Scientist: The target is the bacterial large ribosomal subunit protein uL24.
Target sequence: MALARIKKGDTVQVISGREKGKTGKILAIITKKERALVEHLNMIKRHTRPQSQTKTGGIIEKEAALPLSVMMPFCSKCKKGVRVSAKILKDHSKTRICAKCGENLDSKK
Starting binder: SEEEMDDLAELIVEIYENIGDGEDELLEELRRRFGHIRAVRRLIRRARRARSPFELYRVMMDFIYNYLLAQ

Predicted starting complex, target first:
């Protein structure tokens, strides 16, 4: 399972595009589309129309999914988005480590 | 299961992306596939009572923060 470079709940940094440099928490990952919702990033306005006689329409502002390719997991030691490596621990579990400083990215409370 | 939670998350995001644009069919799919989960039944009840896209947005985000991220 070396596919999980980015996981739900991770803090990530956007590394390209209009949101470049910003950080945010992964809210949900859409694995099949290789996209994720990131808290407060890539905000769009959506015009909605009434769906029924009892439900109104309006304009809402919400996060639009970003491609996983434009983001990297944030390393608190390096204070930036970093490349990750997978490492197999003694108990056979896999952990993500920062490729720059070696910090365990899965060692959170 | 982890696969079940991934499938749930994917459907939740699909509903979220279609707020105000015909999400009723997706909510029915959510009920059919995940209605055995108490938190999902509560979500569906709250979503069906929403009277505006803002209210539905809040309902969806509350579930993401309090259930999906908590798992």
């Amino acid at each position: 399972m070396a596919l999980a470079r980015i996981k739900k709940g991770d803090t990530v940094q956007v590394i390209s595009g209009r949101e470049k440099g910003k950080t945010g928490k992964i809210l949900a990952i859409i694995t099949k589309k290789e996209r994720a919702l990131v808290e407060h990033l890539n905000m769009i306005k959506r015009h909605t129309r009434p769906q029924s006689q009892t439900k109104t329409g309006g304009i809402i502002e919400k996060e639009a999914a970003l491609p996983l390719s434009v983001m990297m997991p944030f390393c608190s030691k390096c204070k930036k988005g970093v490349r990750v490596s997978a490492k197999i621990l003694k108990d056979h579990s896999k952990t993500r480590i920062c490729a720059k400083c070696g910090e365990n990215l899965d060692s959170k409370k | 299961s982890e696969e079940e939670m991934d499938d749930l998350a994917e459907l939740i995001v699909e509903i979220y992306e279609n707020i105000g644009d015909g999400e009723d069919e997706l909510l029915e799919e959510l009920r059919r596939r995940f209605g055995h989960i108490r938190a999902v039944r509560r979500l569906i009840r709250r979503a069906r009572r929403a009277r505006s896209p803002f209210e539905l947005y809040r309902v969806m985000m509350d579930f993401i923060y309090n259930y999906l991220l908590a798992q």
Structures and outcomes here are all computed, and no experiment has tested any of them.

Scientist: The first candidate is Y16H, on the binder's helix 1. Say whether Y16H raises binding.

Colleague: It does, by a large predicted margin, so H16 joins the baseline. Y16 lies against the target's L37, K62 and E63 and hydrogen-bonds to E63, both to its side chain and its backbone. H16 keeps L37, E63 and one hydrogen bond to E63, but gives up K62. Nearby, the backbone of the binder's I19 now bonds to K62, while I19 loses its contact with I60. A smaller polar ring may simply fit better here, though the contact list alone doesn't explain so large a gain.

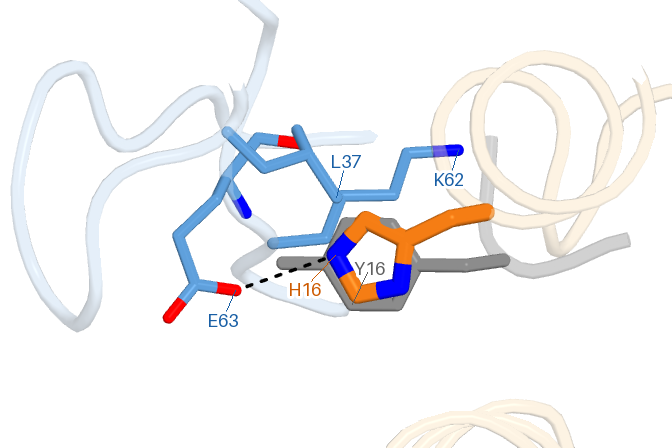
Close-up of Y16H, with the old side chain in gray, the new one in orange and the target's L37, K62 and E63 in blue. Throughout, dashed lines are the polar contacts of just the one model drawn; a bond that most other predictions lack is treated as absent in the text.

Scientist: Next is A9V, one of the early positions on helix 1. Describe the change in predicted affinity resulting from A9V.

Colleague: Predicted affinity rises, plainly but less dramatically, and V9 is carried forward with H16. A9 only grazes the target's I29; V9 lightly reaches both A28 and I29. Valine is larger and still nonpolar, which probably suits these nonpolar neighbors. At the far end of the binder, the backbone of Q71 also gains a hydrogen bond to the target's K8, so the side chain may not account for everything.

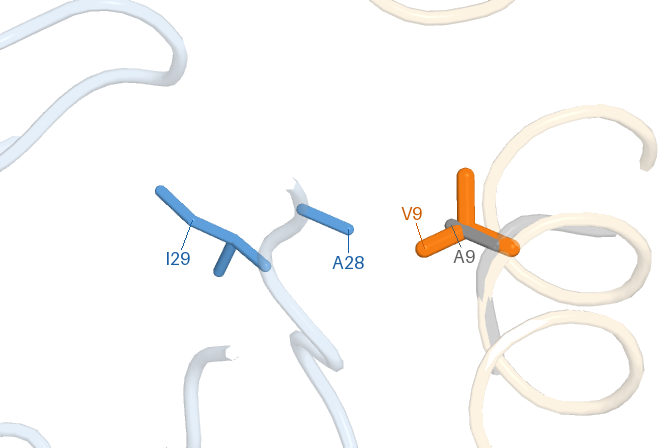
Close-up of A9V with the target's A28 and I29.

Scientist: Now H36R, in a loop of the binder. Could I trouble you to assess whether H36R turns this binder into a better or a worse binder?

Colleague: Neither; it is predicted to stay comparable, and the baseline keeps H36. Neither side chain has a lasting contact with the target, so the added positive charge probably has nothing close enough to act on.

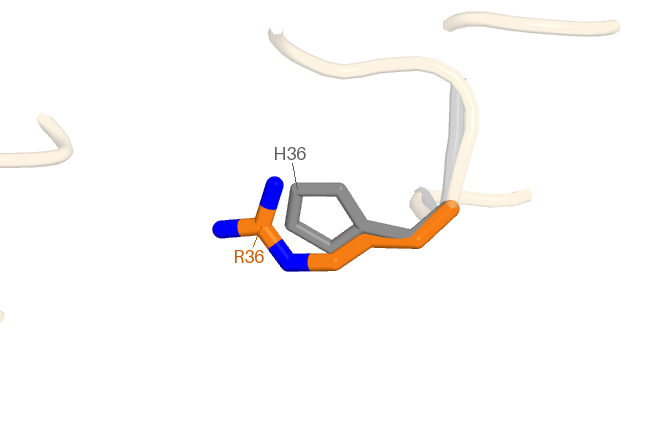
Close-up of H36R, with no target residue close enough to be drawn.

Scientist: Back to position 16, with lysine this time. Is binding to the target diminished in the H16K variant?

Colleague: Yes, strongly diminished in the predictions, so H16 stays. That is surprising from the local contacts: K16 still touches the target's L37, forms a salt bridge with E63 and hydrogen-bonds to that residue's backbone. Elsewhere, the binder's E10 loses its salt bridge with K33, and E17 loses its contacts with A64 and A65. Lysine brings charge but no ring, and the new salt bridge evidently doesn't make up for the change.

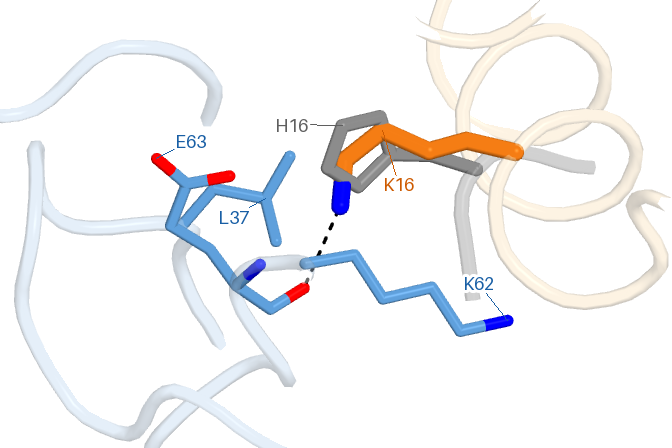
Close-up of H16K with the target's L37, K62 and E63.

Scientist: The next candidate is R58E, on helix 4. Would the binder bind better or worse after R58E?

Colleague: Neither; predicted binding should be similar, and R58 remains. Even a full reversal of charge changes little, probably because neither side chain makes a lasting contact with the target.

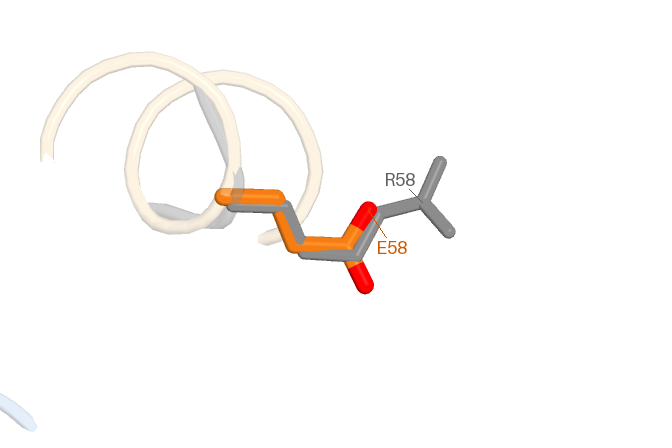
Close-up of R58E, with no target residue close enough to be drawn.

Scientist: L68D is near the end of helix 4. Determine whether the L68D variant retains, exceeds, or falls short of the binding of the baseline.

Colleague: It falls short of it, by a plain predicted margin, and L68 stays. In the baseline, L68 bonds to the target's K8 through its backbone. With D68 that bond goes, and the neighboring L69 no longer lies against K8 and L27. Q71 also loses its bond to K8, although I64 picks one up. Putting a charge in place of a nonpolar side chain may disturb how this end of the helix sits.

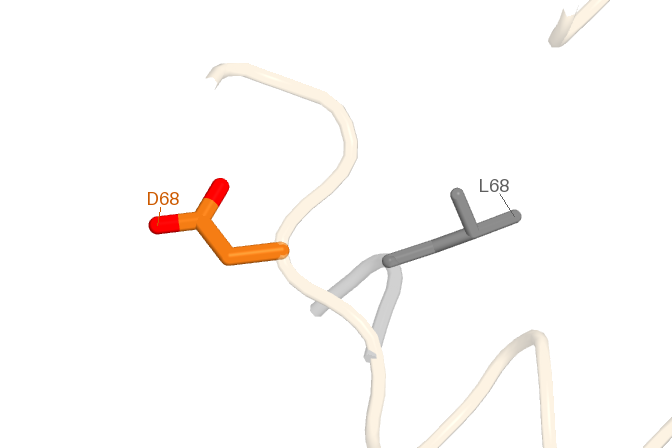
Close-up of L68D, with no target residue close enough to be drawn.

Scientist: D7E keeps the charge but lengthens the side chain, near the start of helix 1. Say whether D7E raises binding.

Colleague: It doesn't; predicted binding is flat, so D7 stays. D7 forms a salt bridge with the target's K32, whereas E7 only brushes it. Two tyrosines on the binder gain contacts, Y57 with E63 and Y65 with E39, which might offset the loss.

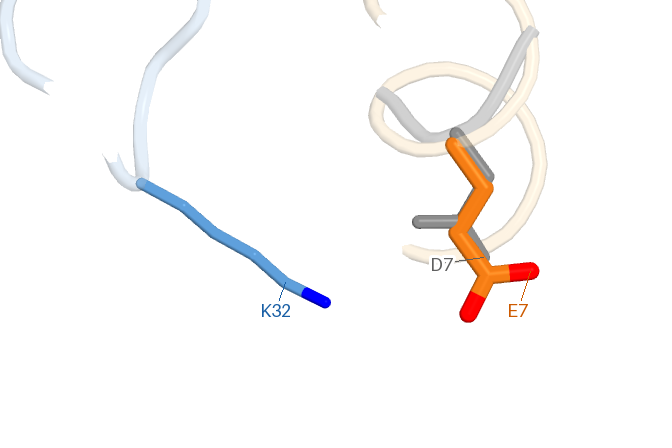
Close-up of D7E with the target's K32.

Scientist: E10K reverses the charge further along helix 1. Describe the change in predicted affinity resulting from E10K.

Colleague: Predicted affinity holds steady, and the baseline keeps E10. E10 rests against the target's I30 and pairs with K33. K10 still rests against I30 and lies alongside K33, but two positive charges can't form a salt bridge. That pairing therefore seems to add little by itself.

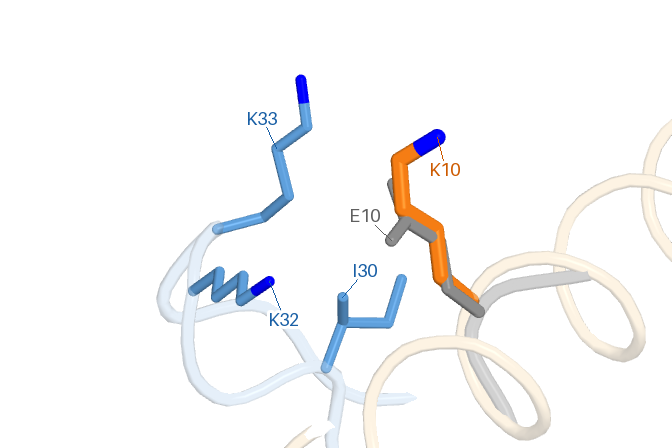
Close-up of E10K with the target's I30, K32 and K33.

Scientist: Position 68 again, now with a positive charge. Could I trouble you to assess whether L68K turns this binder into a better or a worse binder?

Colleague: A worse binder, by a plain predicted margin; L68 is kept. The losses match those of L68D: the backbone bonds of residues 68 and 71 to the target's K8, and L69's contacts with K8 and L27. Since both charges do harm, the sign is probably not the issue; losing a nonpolar side chain is the likelier common cause.

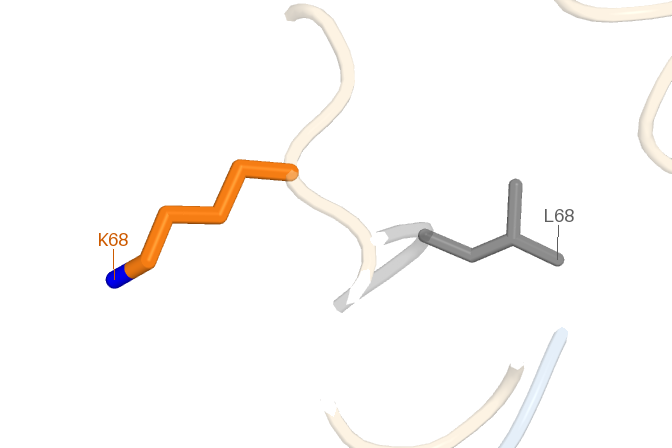
Close-up of L68K, the old binder laid onto the new pose, with no target residue close enough to be drawn.

Scientist: D24Q removes a negative charge on helix 2. Is binding to the target diminished in the D24Q variant?

Colleague: No, it is predicted to be undiminished, without being improved, so D24 stays. D24 makes only slight contact with the target's Q51, and Q24 makes none that lasts. The binder's D21 also loses its salt bridge with R46, yet the prediction hardly moves. Such a marginal contact probably leaves little to lose at position 24.

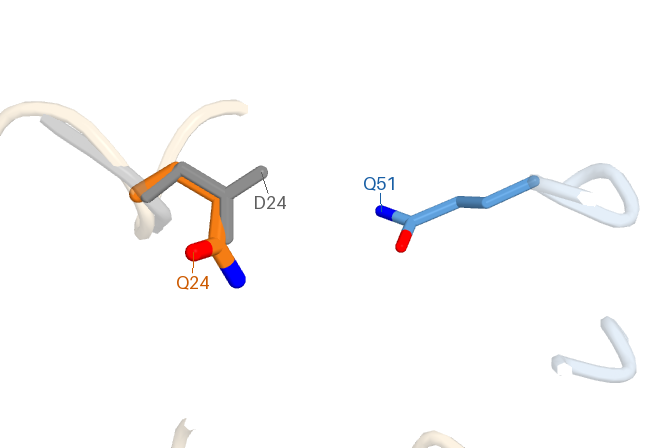
Close-up of D24Q with the target's Q51.

Scientist: E10Q takes away the charge at position 10 without reversing it. Would the binder bind better or worse after E10Q?

Colleague: Neither, it should be similar by prediction, and E10 remains. Q10 still touches the target's I30 and K33, without the salt bridge. Nearby, the binder's D6 gains contact and hydrogen bonds with T31. Together with E10K, this suggests that position 10 tolerates any of the three charge states.

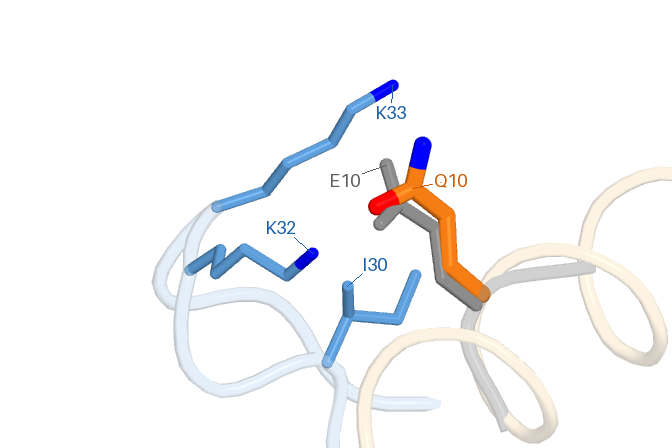
Close-up of E10Q with the target's I30, K32 and K33.

Scientist: R48Q is on helix 3. Determine whether the R48Q variant retains, exceeds, or falls short of the binding of the baseline.

Colleague: It retains it, as far as the predictions show, and R48 stays in place. R48 bonds to the target's K55 through its backbone, while Q48 has only a faint contact there. The binder's D21 gains contact with R46. The arginine side chain itself has no listed role, which probably explains why replacing it costs little.

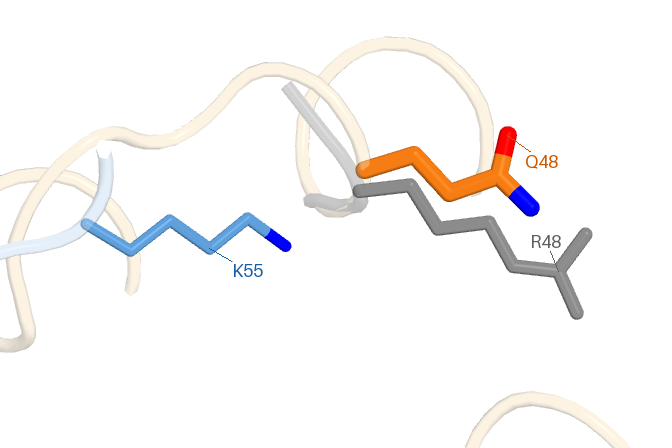
Close-up of R48Q with the target's K55.

Scientist: H16Y restores the starting residue at position 16, now alongside V9. Say whether H16Y raises binding.

Colleague: It doesn't; it lowers predicted binding by a large margin, so H16 is retained. Y16 regains contact with the target's K62 and the extra hydrogen bond to the backbone of E63, but I19 loses its own bond to K62. The preference for histidine therefore holds with V9 present. More contacts at this site don't mean stronger predicted binding, and the larger ring may be a poorer fit.

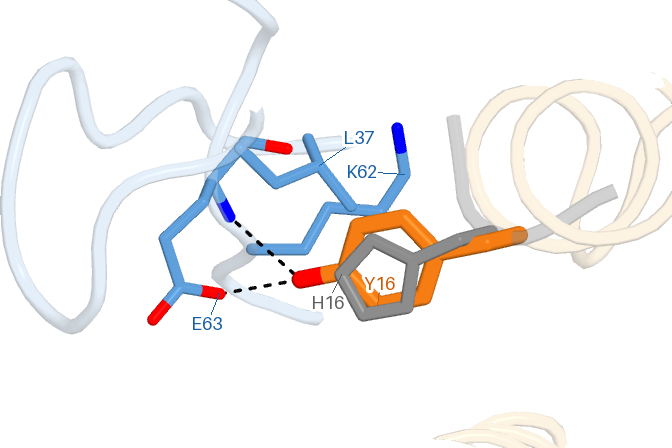
Close-up of H16Y with the target's L37, K62 and E63.

Scientist: R48A trims the helix 3 side chain right back. Describe the change in predicted affinity resulting from R48A.

Colleague: Predicted affinity holds steady, and R48 is kept. As with glutamine, the backbone bond to the target's K55 gives way to a faint contact. If even alanine is tolerated, the side chain at 48 probably matters little.

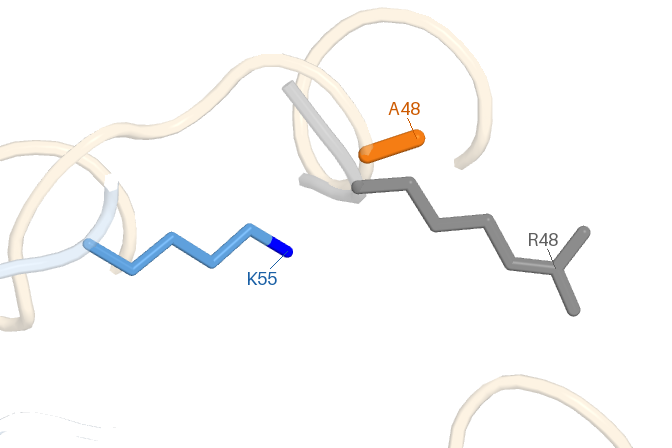
Close-up of R48A with the target's K55.

Scientist: M61R puts a positive charge in the middle of helix 4. Could I trouble you to assess whether M61R turns this binder into a better or a worse binder?

Colleague: Neither; it is predicted to stay comparable, so M61 remains. M61 lies against the target's L27. R61 keeps that contact and adds salt bridges with E39 and E63, while E17 loses its contact with A64. The cost of drawing charged groups out of water may cancel what the new pairs offer.

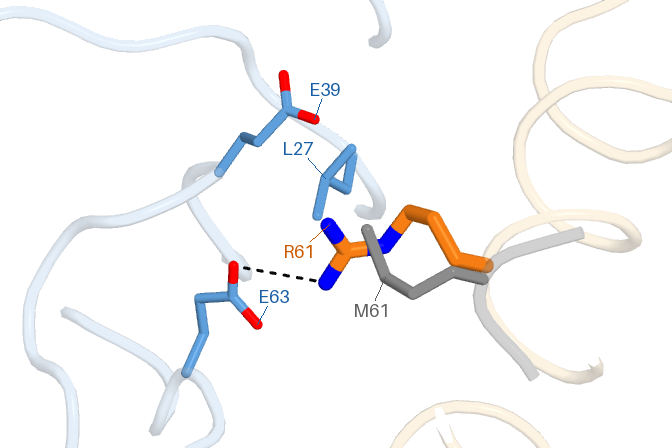
Close-up of M61R with the target's L27, E39 and E63.

Scientist: E2D shortens an acidic side chain at the very start of helix 1. Is binding to the target diminished in the E2D variant?

Colleague: No, predicted binding is undiminished, though no better, and E2 stays. E2 just reaches the target's M1, and the shorter D2 doesn't hold even that. So slight a contact probably contributes little.

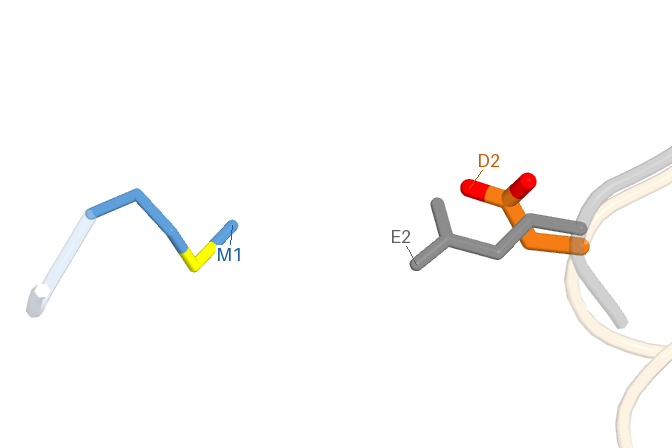
Close-up of E2D with the target's M1.

Scientist: Which design comes out on top overall?

Colleague: The baseline carrying Y16H/A9V, predicted to bind far better than the starting design.
Final binder: SEEEMDDLVELIVEIHENIGDGEDELLEELRRRFGHIRAVRRLIRRARRARSPFELYRVMMDFIYNYLLAQ

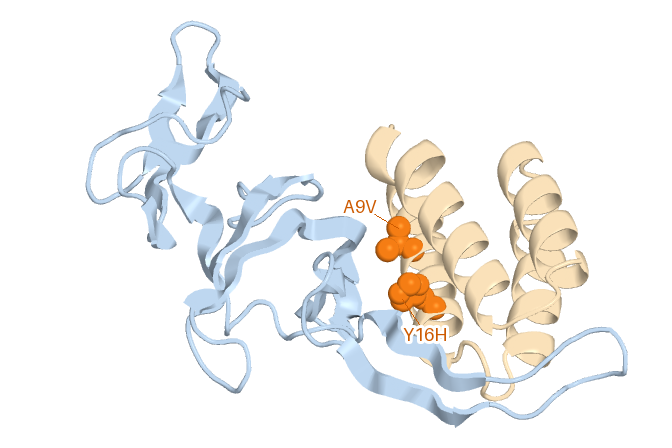
The whole final complex, with the target in pale blue, the binder in pale orange and the side chains that differ from the start as orange spheres.

Scientist: So what does this target want from a binder?

Colleague: The predictions favor a nonpolar core. On the binder, V13, P53, F54, M61, I64 and L69 cover the target's L27, I30, L37, T48 and I60. Apart from M61, those positions weren't varied, so their importance is inferred from contacts alone.

Position 16 is the most sensitive one tested. It favors histidine beside L37 and E63; avoid tyrosine or lysine there, even though both make plenty of contacts. Position 9 favors valine over alanine near A28 and I29. Keep 68 nonpolar, since either charge appears to upset the end of helix 4 around K8 and L27.

Around the edge, acidic D7, E10 and D21 can pair with the target's K32, K33 and R46, while Y57 and Y65 hydrogen-bond to E63 and E39. Don't count on each salt bridge paying off, though: losing the one at 7 or 10, or adding two at 61, leaves the prediction flat. Positions 2, 24, 36, 48 and 58 tolerated the changes tried, so they offer freedom for other design needs.